Editing a minibinder against a DUF1311 domain-containing protein

The target is a DUF1311 domain-containing protein from Alphaproteobacteria.

Target sequence: MVECLKARTAQWDQRMTTAYQQALKDAVPLQGEQLRAAQRSWIQYRDANCLYYGLGEGTIARLDAGECMRSMTEARARELEGLGRQ

Starting minibinder: NNDDDEEDSEEVLEKIDILYMKVSLALFYVIILLIAIAEDDGDEEEAEELKKELKELKKAVKKYEKEADESDDYEEKKEILEKLKEAKSKLQ

In silico complex, binder last:
């Protein structure tokens, strides 16, 4: 179960990375600087948010942490993809 | 936007960002695994030492990303990129 969530998160991570690269390419210089700053902040936020779930008790905490990582990474990938369209 | 094949400062910075994201993901899962092992086995001393090492590695990776963002020196950014590649390799 956790390995499945980990594998899915890795797929969304790659999709997020691709979208991030495209958004940087499309951005004007000041936007690119802000996008980099936003992505750094988002990584720190995601990891802290999902660690909160992982610090719970038992196997469910690991599943909650894994699902948190998967869902947040998917949402960010889709958000970054939206930047290229607008 | 140089005519040379040489990587410029912005290209190295982008590579650093990508590695930072991948290393951060790998570190997260190692930390969660260690927490689970500590709960199950009760080997608190070894688990605590590994947690400390991973906290320091996470801190270093975050610091490398910040230093790369603040640096104007291409060679300094290249050194940071190599440190991040090493960190990623250690998590394999």
């Amino acid at each position: 179960m956790v390995e499945c969530l980990k594998a899915r998160t890795a797929q969304w991570d790659q999709r997020m990375t691709t979208a991030y690269q495209q958004a940087l390419k499309d951005a004007v210089p000041l936007q690119g600087e802000q996008l980099r700053a936003a992505q750094r902040s988002w990584i720190q936020y995601r990891d802290a948010n999902c660690l909160y779930y992982g610090l719970g008790e038992g196997t469910i905490a690991r599943l909650d942490a894994g699902e948190c990582m998967r869902s947040m990474t998917e949402a960010r990938a889709r958000e970054l993809e939206g930047l290229g369209r607008q | 936007n140089n005519d040379d094949d040489e990587e410029d400062s912005e290209e190295v910075l982008e590579k650093i960002d990508i590695l930072y994201m991948k290393v951060s993901l790998a570190l997260f899962y190692v930390i969660i695994l260690l927490i689970a092992i500590a709960e199950d086995d009760g080997d608190e001393e070894e688990a605590e030492e590994l947690k400390k090492e991973l906290k320091e590695l996470k801190k270093a990776v975050k610091k490398y990303e910040k230093e790369a963002d603040e640096s104007d020196d291409y060679e300094e950014k290249k050194e940071i990129l190599e440190k991040l590649k090493e960190a990623k390799s250690k998590l394999q």

All structures and effects described here are computational predictions about the binding interface, not measurements.

The first variant makes the edit I18P in the binder's first helix, and predicted binding is reduced. Ile18 rests against the target's Thr17 and Gln21, whereas proline reaches only Thr17. The binder's Glu14 also loses its hydrogen bond to Gln21, so a looser hold on that residue may be the cost. The starting design remains the template, the best design so far.

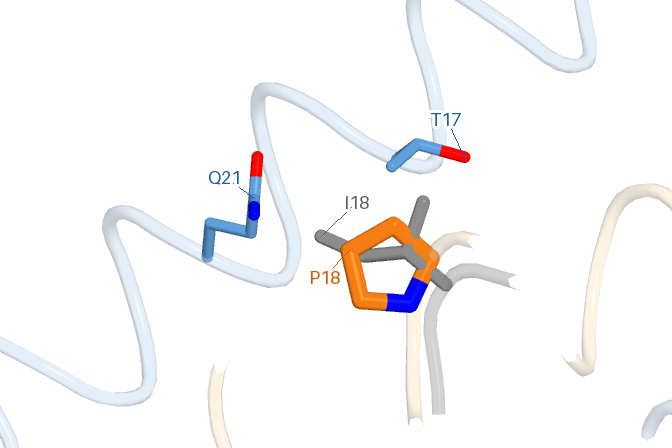
I18P beside the target's Thr17 and Gln21, with the old side chain in gray, the new one in orange and target residues in blue. Dashes in these pictures mark polar contacts in a single prediction; the description keeps to bonds found in a majority of the models.

L13F/I18L ranks far worse. Leu13 lies against the target's Arg36, but the bulkier phenylalanine finds no stable contact. Leu18 keeps the target's Gln21 and gives up Thr17. Both first-helix edits shed packing, so either could be responsible.

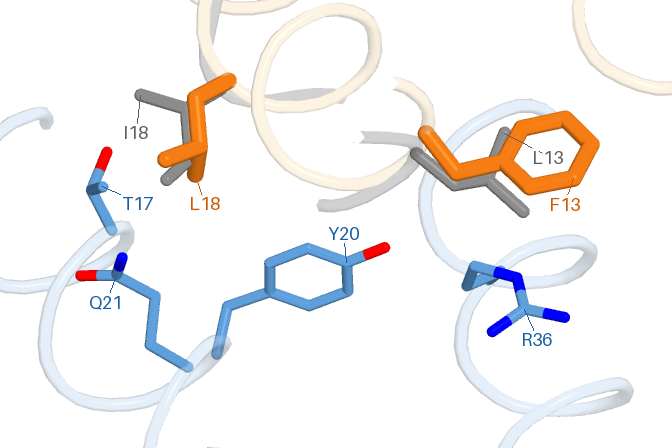
L13F and I18L with the target's Thr17, Tyr20, Gln21 and Arg36.

K22D/Y29F/D69E is predicted to be neutral. Lys22 forms a salt bridge with the target's Asp13 and a hydrogen bond to Gln14; aspartate loses both and puts like charges together. In the second helix, Glu69 keeps the salt bridge to the target's Arg40 but drops the one to Arg36. Phe29 gives up the tyrosine's hydrogen bond to the target's Thr9, yet extends its packing from Lys6 and Met69 to Val2, Thr9 and Gly66. Gains and losses may cancel.

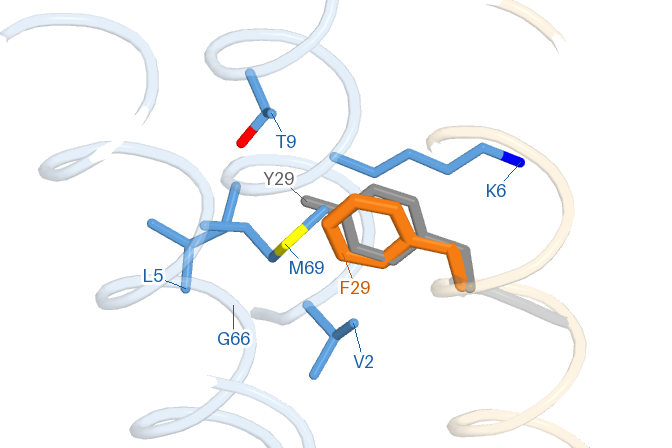
Y29F among the target's Val2, Leu5, Lys6, Thr9, Gly66 and Met69.

With L13K/Y29F/D69H, predicted binding is essentially unchanged. Lys13 still lies along the target's Arg36, presumably using its aliphatic stem, and Phe29 makes the same broad contact. His69 replaces the aspartate's salt bridges with packing against the target's Arg36 and Arg40 and a hydrogen bond to Arg40, which suggests that a negative charge is optional here.

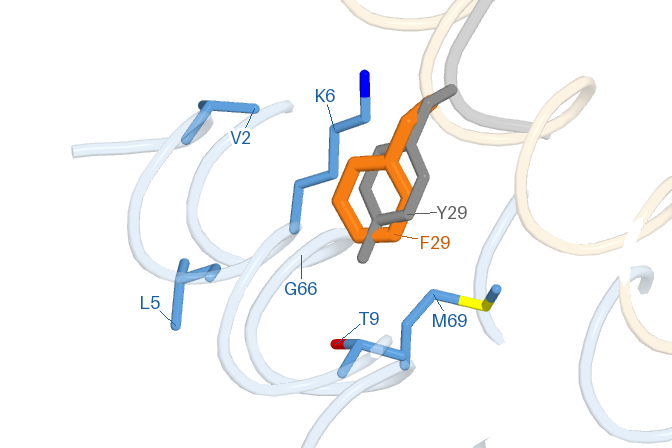
Y29F with the target's Val2, Leu5, Lys6, Thr9, Gly66 and Met69.

S24Y/Y29Q also ranks level with the template. Ser24, in the first helix, only grazes the target's Ile43, Arg46 and Asp47, while tyrosine settles against Ile43. Gln29 keeps the target's Lys6 but loses Met69 and Thr9. Nonpolar contact gained in one place may offset that lost in the other.

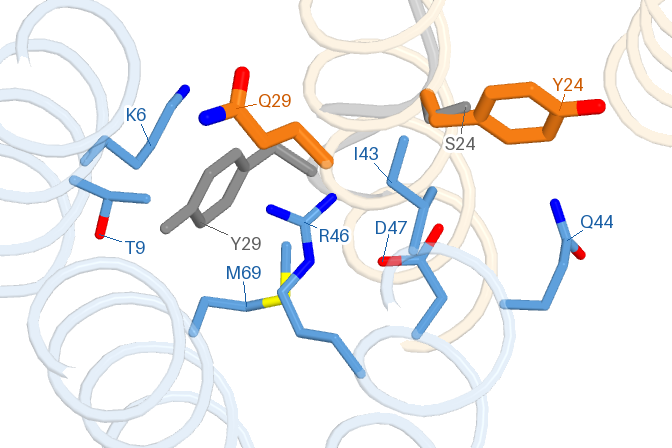
S24Y and Y29Q with the target's Lys6, Thr9, Ile43, Gln44, Arg46, Asp47 and Met69.

Y20N is predicted to be deleterious. The ring of the binder's Tyr20 covers the target's Ile43, which the short, polar asparagine hardly reaches. That hydrophobic side chain probably needs a sizeable partner at this spot on the first helix.

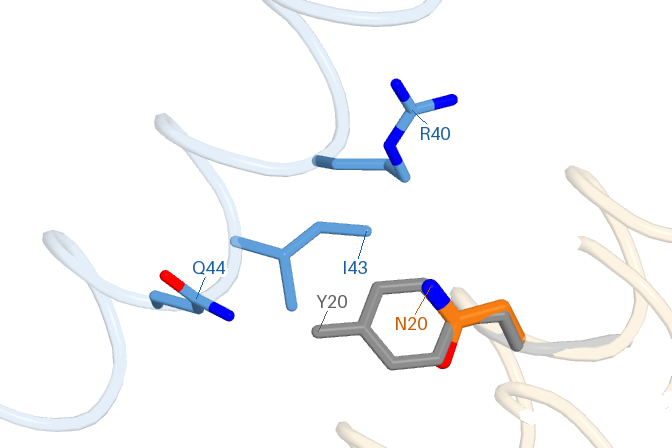
Y20N near the target's Arg40, Ile43 and Gln44.

E65Q leaves predicted binding about where it was. Glutamate and glutamine at this second-helix position both lean on the target's Arg40, so the contact seems to depend more on shape than on charge. The template is still the starting design.

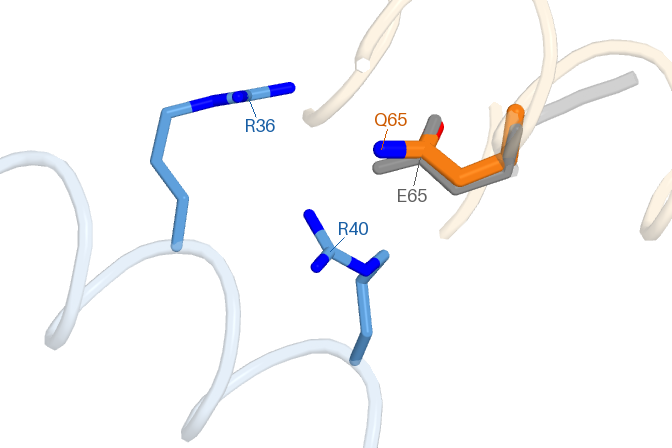
E65Q beside the target's Arg36 and Arg40.

K62E improves predicted binding and becomes the template. Lys62, in the second helix, packs against the target's Gln44 and hydrogen bonds to it; glutamate keeps only the packing. Elsewhere, the binder's Lys66 now meets the target's Arg40 and Met21 meets Thr17, although Glu14 loses its hydrogen bond to Gln21. Removing a positive charge may help this helix approach an arginine-rich surface. A salt bridge from the binder's Glu39 to the target's Arg62 also appears, but it does so in every earlier variant, so it is an unlikely explanation.

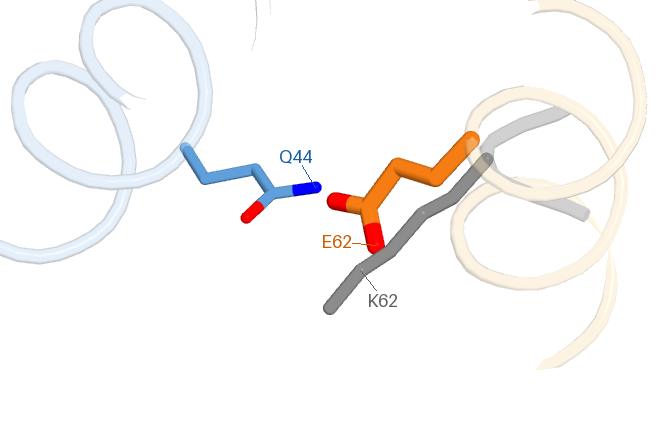
K62E next to the target's Gln44.

D5E/Y29F/D69E ranks worse than this new template. Position 5 is in a loop and has no lasting target contact with either residue. Phe29 again trades a hydrogen bond for wider packing. Glu69 keeps its salt bridge to the target's Arg40 but leaves Arg36, and the binder's Lys66 and Met21 lose their new contacts. The longer acid may unsettle the second helix, though the edits cannot be separated.

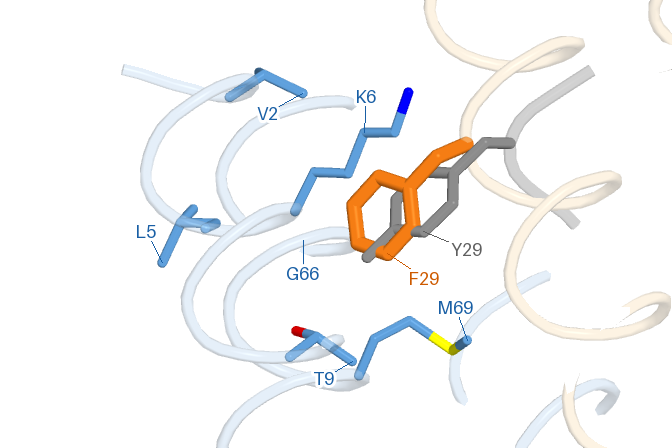
Y29F surrounded by the target's Val2, Leu5, Lys6, Thr9, Gly66 and Met69.

For L25F/I32L/E62K, predicted binding is sharply reduced. In the first helix, Phe25 shifts from the leucine's partner, the target's Asp13, to Thr9 and Ala10, and Leu32 contacts the target's Ala65 instead of Arg62. The restored Lys62 scarcely reaches the target's Gln44. Undoing the previous gain plausibly explains part of the drop, and the reshaped hydrophobic face may add to it.

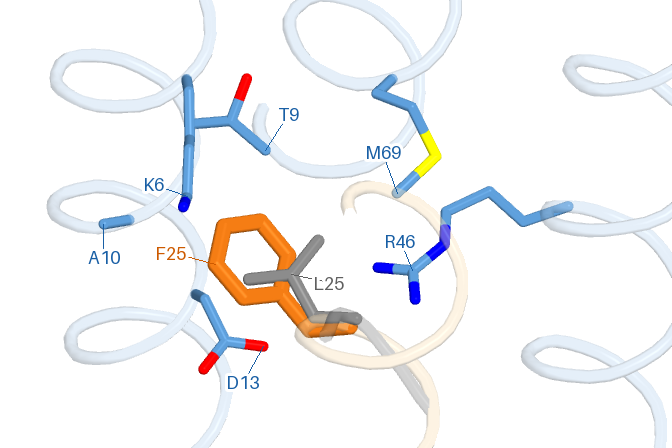
L25F with the target's Lys6, Thr9, Ala10, Asp13, Arg46 and Met69.

E10D/I32F is predicted to be deleterious. Neither residue at position 10 holds a steady contact, which points toward position 32. Phenylalanine there leaves the target's Arg62 for Gly54 and Ala65. Meanwhile, the binder's Phe28 loses Ala65, and Glu39 loses its hydrogen bond to the backbone of the target's Gly58. The ring appears to crowd a site that isoleucine fits.

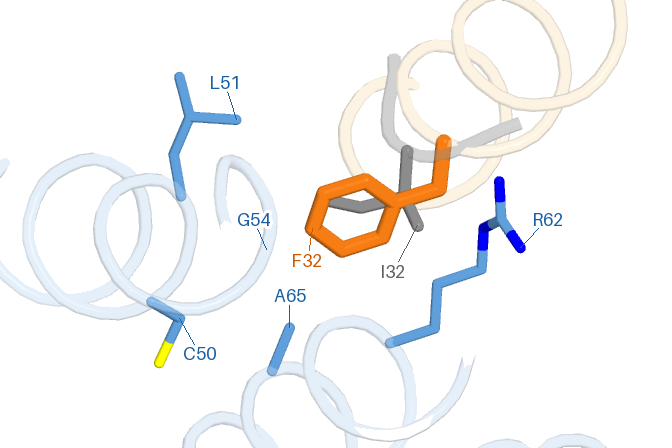
I32F among the target's Cys50, Leu51, Gly54, Arg62 and Ala65.

E14P/D17P/K22R ranks far worse, and no reliable bound arrangement is predicted, so its contacts cannot be read. In the template, Glu14 touches the target's Gln21, Asp17 hydrogen bonds to Tyr20 and pairs with Arg36, and Lys22 pairs with Asp13. Proline lacks the backbone NH that a helix relies on, so two so close together probably distort the first helix as well as removing useful side chains. Little can be concluded about Arg22.

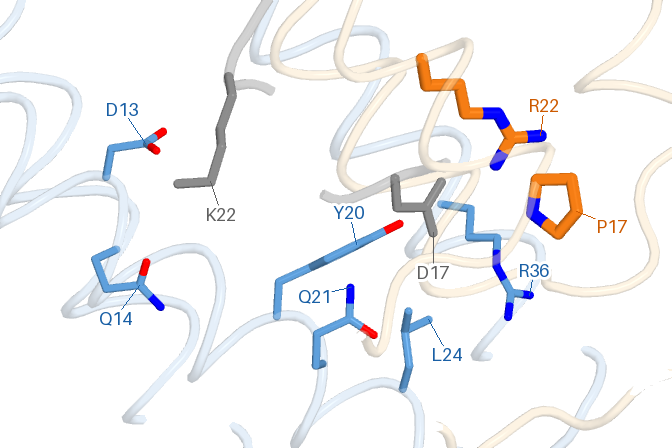
D17P and K22R laid onto the template's pose, with the target's Asp13, Gln14, Tyr20, Gln21, Leu24 and Arg36.

K22V reduces predicted binding. Valine barely reaches the target's Asp13, so the salt bridge goes, and the binder's Lys66 comes off the target's Arg40. The lost bridge is an incomplete explanation, since the variant carrying K22D lost it and held level. Valine's branched side chain is also less comfortable in a helix, which may contribute.

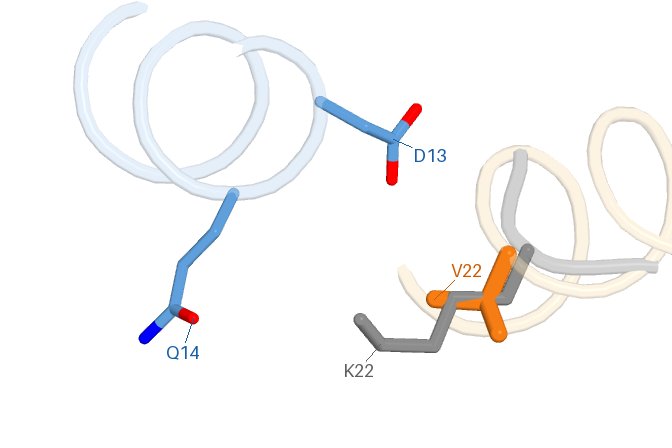
K22V near the target's Asp13 and Gln14.

Y20F/S24H ranks worse too. His24 gains packing on the target's Ile43, but Phe20 no longer holds it, so an aromatic ring alone does not guarantee that contact. Along the second helix, Glu62, Lys66 and Asp69 lose their packing on the target's Gln44, Arg40 and Arg36, respectively. The pair may change how that helix is seated.

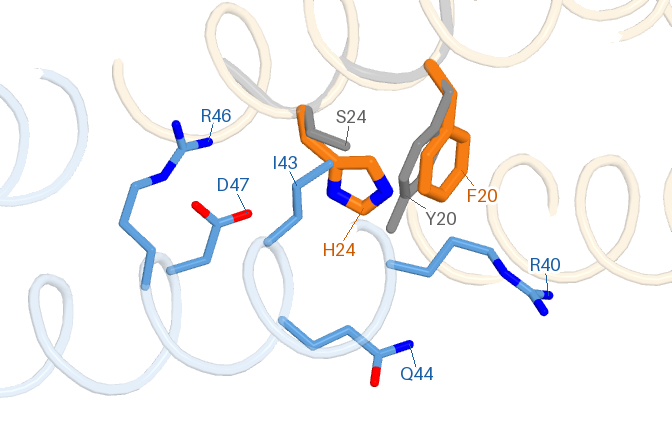
Y20F and S24H with the target's Arg40, Ile43, Gln44, Arg46 and Asp47.

S24T/D69E is predicted to be strongly deleterious. Thr24 picks up the target's Ile43, and Glu69 keeps the aspartate's packing on Arg36 and salt bridge to Arg40. The only evident loss is between the binder's Lys66 and the target's Arg40, so the contacts do not account for a drop this large. The template remains the K62E design.

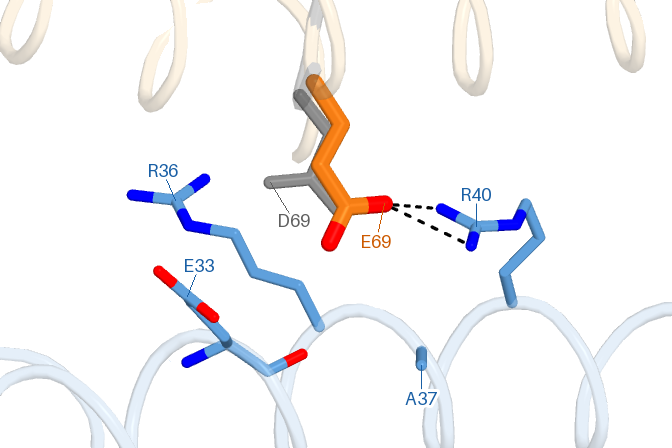
D69E with the target's Glu33, Arg36, Ala37 and Arg40.

K22E/E62D ranks better, and both edits are carried forward. Glu22 gives up the salt bridge and only brushes the target's Asp13, Asp62 keeps the packing on Gln44, and the binder's Leu25 gains the target's Ala10. These changes explain little, and neither edit can be credited alone. They do indicate that the predictions can do without a positive charge at position 22.

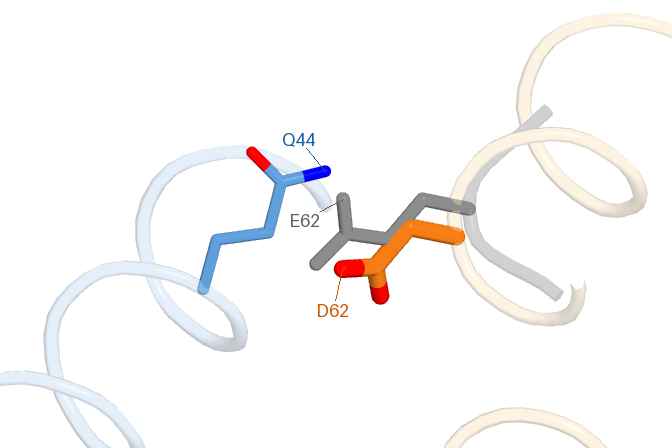
E62D beside the target's Gln44.

Y29F/K51L/D69Q improves predicted binding further and becomes the template. Position 51, in the second helix, stays clear of the target. Phe29 again spreads across the target's Val2, Lys6, Thr9, Gly66 and Met69. Gln69 exchanges salt bridges for hydrogen bonds to the target's Arg40 and the backbone of Arg36, and packs against both. The binder's Glu10 now pairs with the target's Arg36, Ile32 gains Ala65 and Ile35 gains Arg62, although Leu25 leaves Ala10 and Glu65 loses a salt bridge to Arg40. Earlier variants with Y29F were neutral or worse, so the benefit probably depends on its companions or on this template.

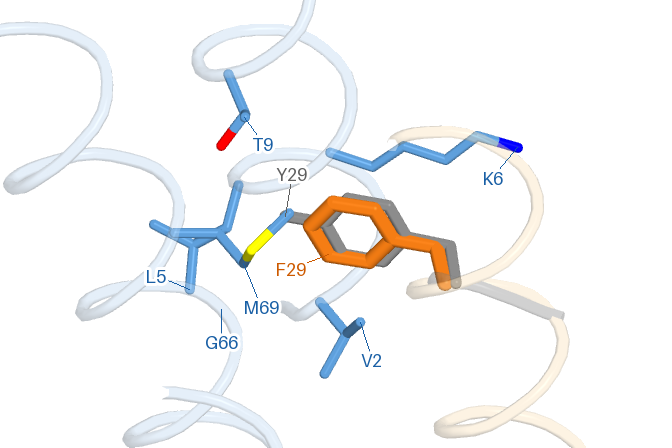
Y29F set among the target's Val2, Leu5, Lys6, Thr9, Gly66 and Met69.

V12L/I18P/K63E is predicted to be neutral and is not kept. Positions 12 and 63 have no stable target contact before or after. Ile18 now touches only the target's Thr17, which proline also reaches, and the binder's Glu14 swaps packing on the target's Gln21 for a backbone hydrogen bond. Proline may cost less than it did at first because position 18 no longer has a Gln21 contact to lose.

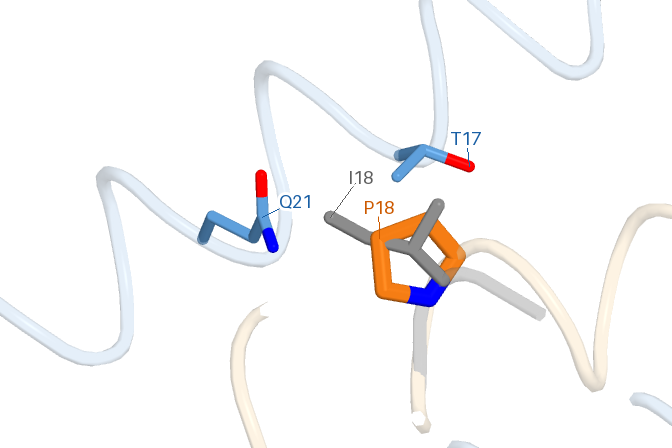
I18P with the target's Thr17 and Gln21.

The best design overall carries K22E/Y29F/K51L/K62D/D69Q relative to the start. It ranks far better than the starting design, and its interface is predicted with confidence.

Final sequence: NNDDDEEDSEEVLEKIDILYMEVSLALFFVIILLIAIAEDDGDEEEAEELLKELKELKKAVDKYEKEAQESDDYEEKKEILEKLKEAKSKLQ

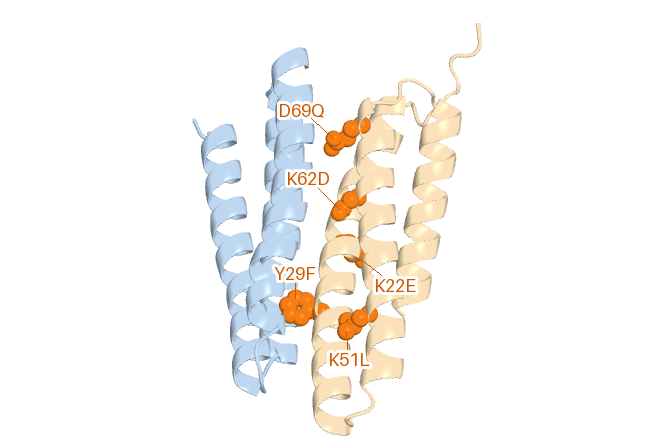
The final complex, with the target in pale blue, the binder in pale orange and side chains that differ from the start as orange spheres.

Against this target, the predictions favor a largely hydrophobic face along the binder's first helix. Tyr20 and Met21 cover the target's Ile43, Leu25 lies on Thr9 and Asp13, and Phe28 sits against Cys50, Leu51, Ala65 and Met69. Phe29 suits the patch around the target's Val2 and Met69, though other residues are tolerated there, and aliphatic Ile32 and Ile35 lie against Arg62. Met21 and Phe28 are never edited, so their importance is inferred from contacts alone.

Around that face, the predictions favor acidic or neutral polar partners for the target's arginines: Glu10 and Asp17 for Arg36, Glu39 for Arg62, and Gln69 for Arg36 and Arg40. On the second helix, an acid is preferred to lysine at position 62, opposite the target's Gln44. Lysine still has a place, with Lys58 pairing with the target's Asp47 and Lys66 resting on Arg40, a contact lost in several poorer variants.

The single edits to avoid are asparagine at 20, valine at 22 and, where isoleucine reaches the target's Gln21, proline at 18. Judging from combined edits, the predictions also argue against prolines at 14 and 17, phenylalanine at 13, 20, 25 or 32, and glutamate at 69.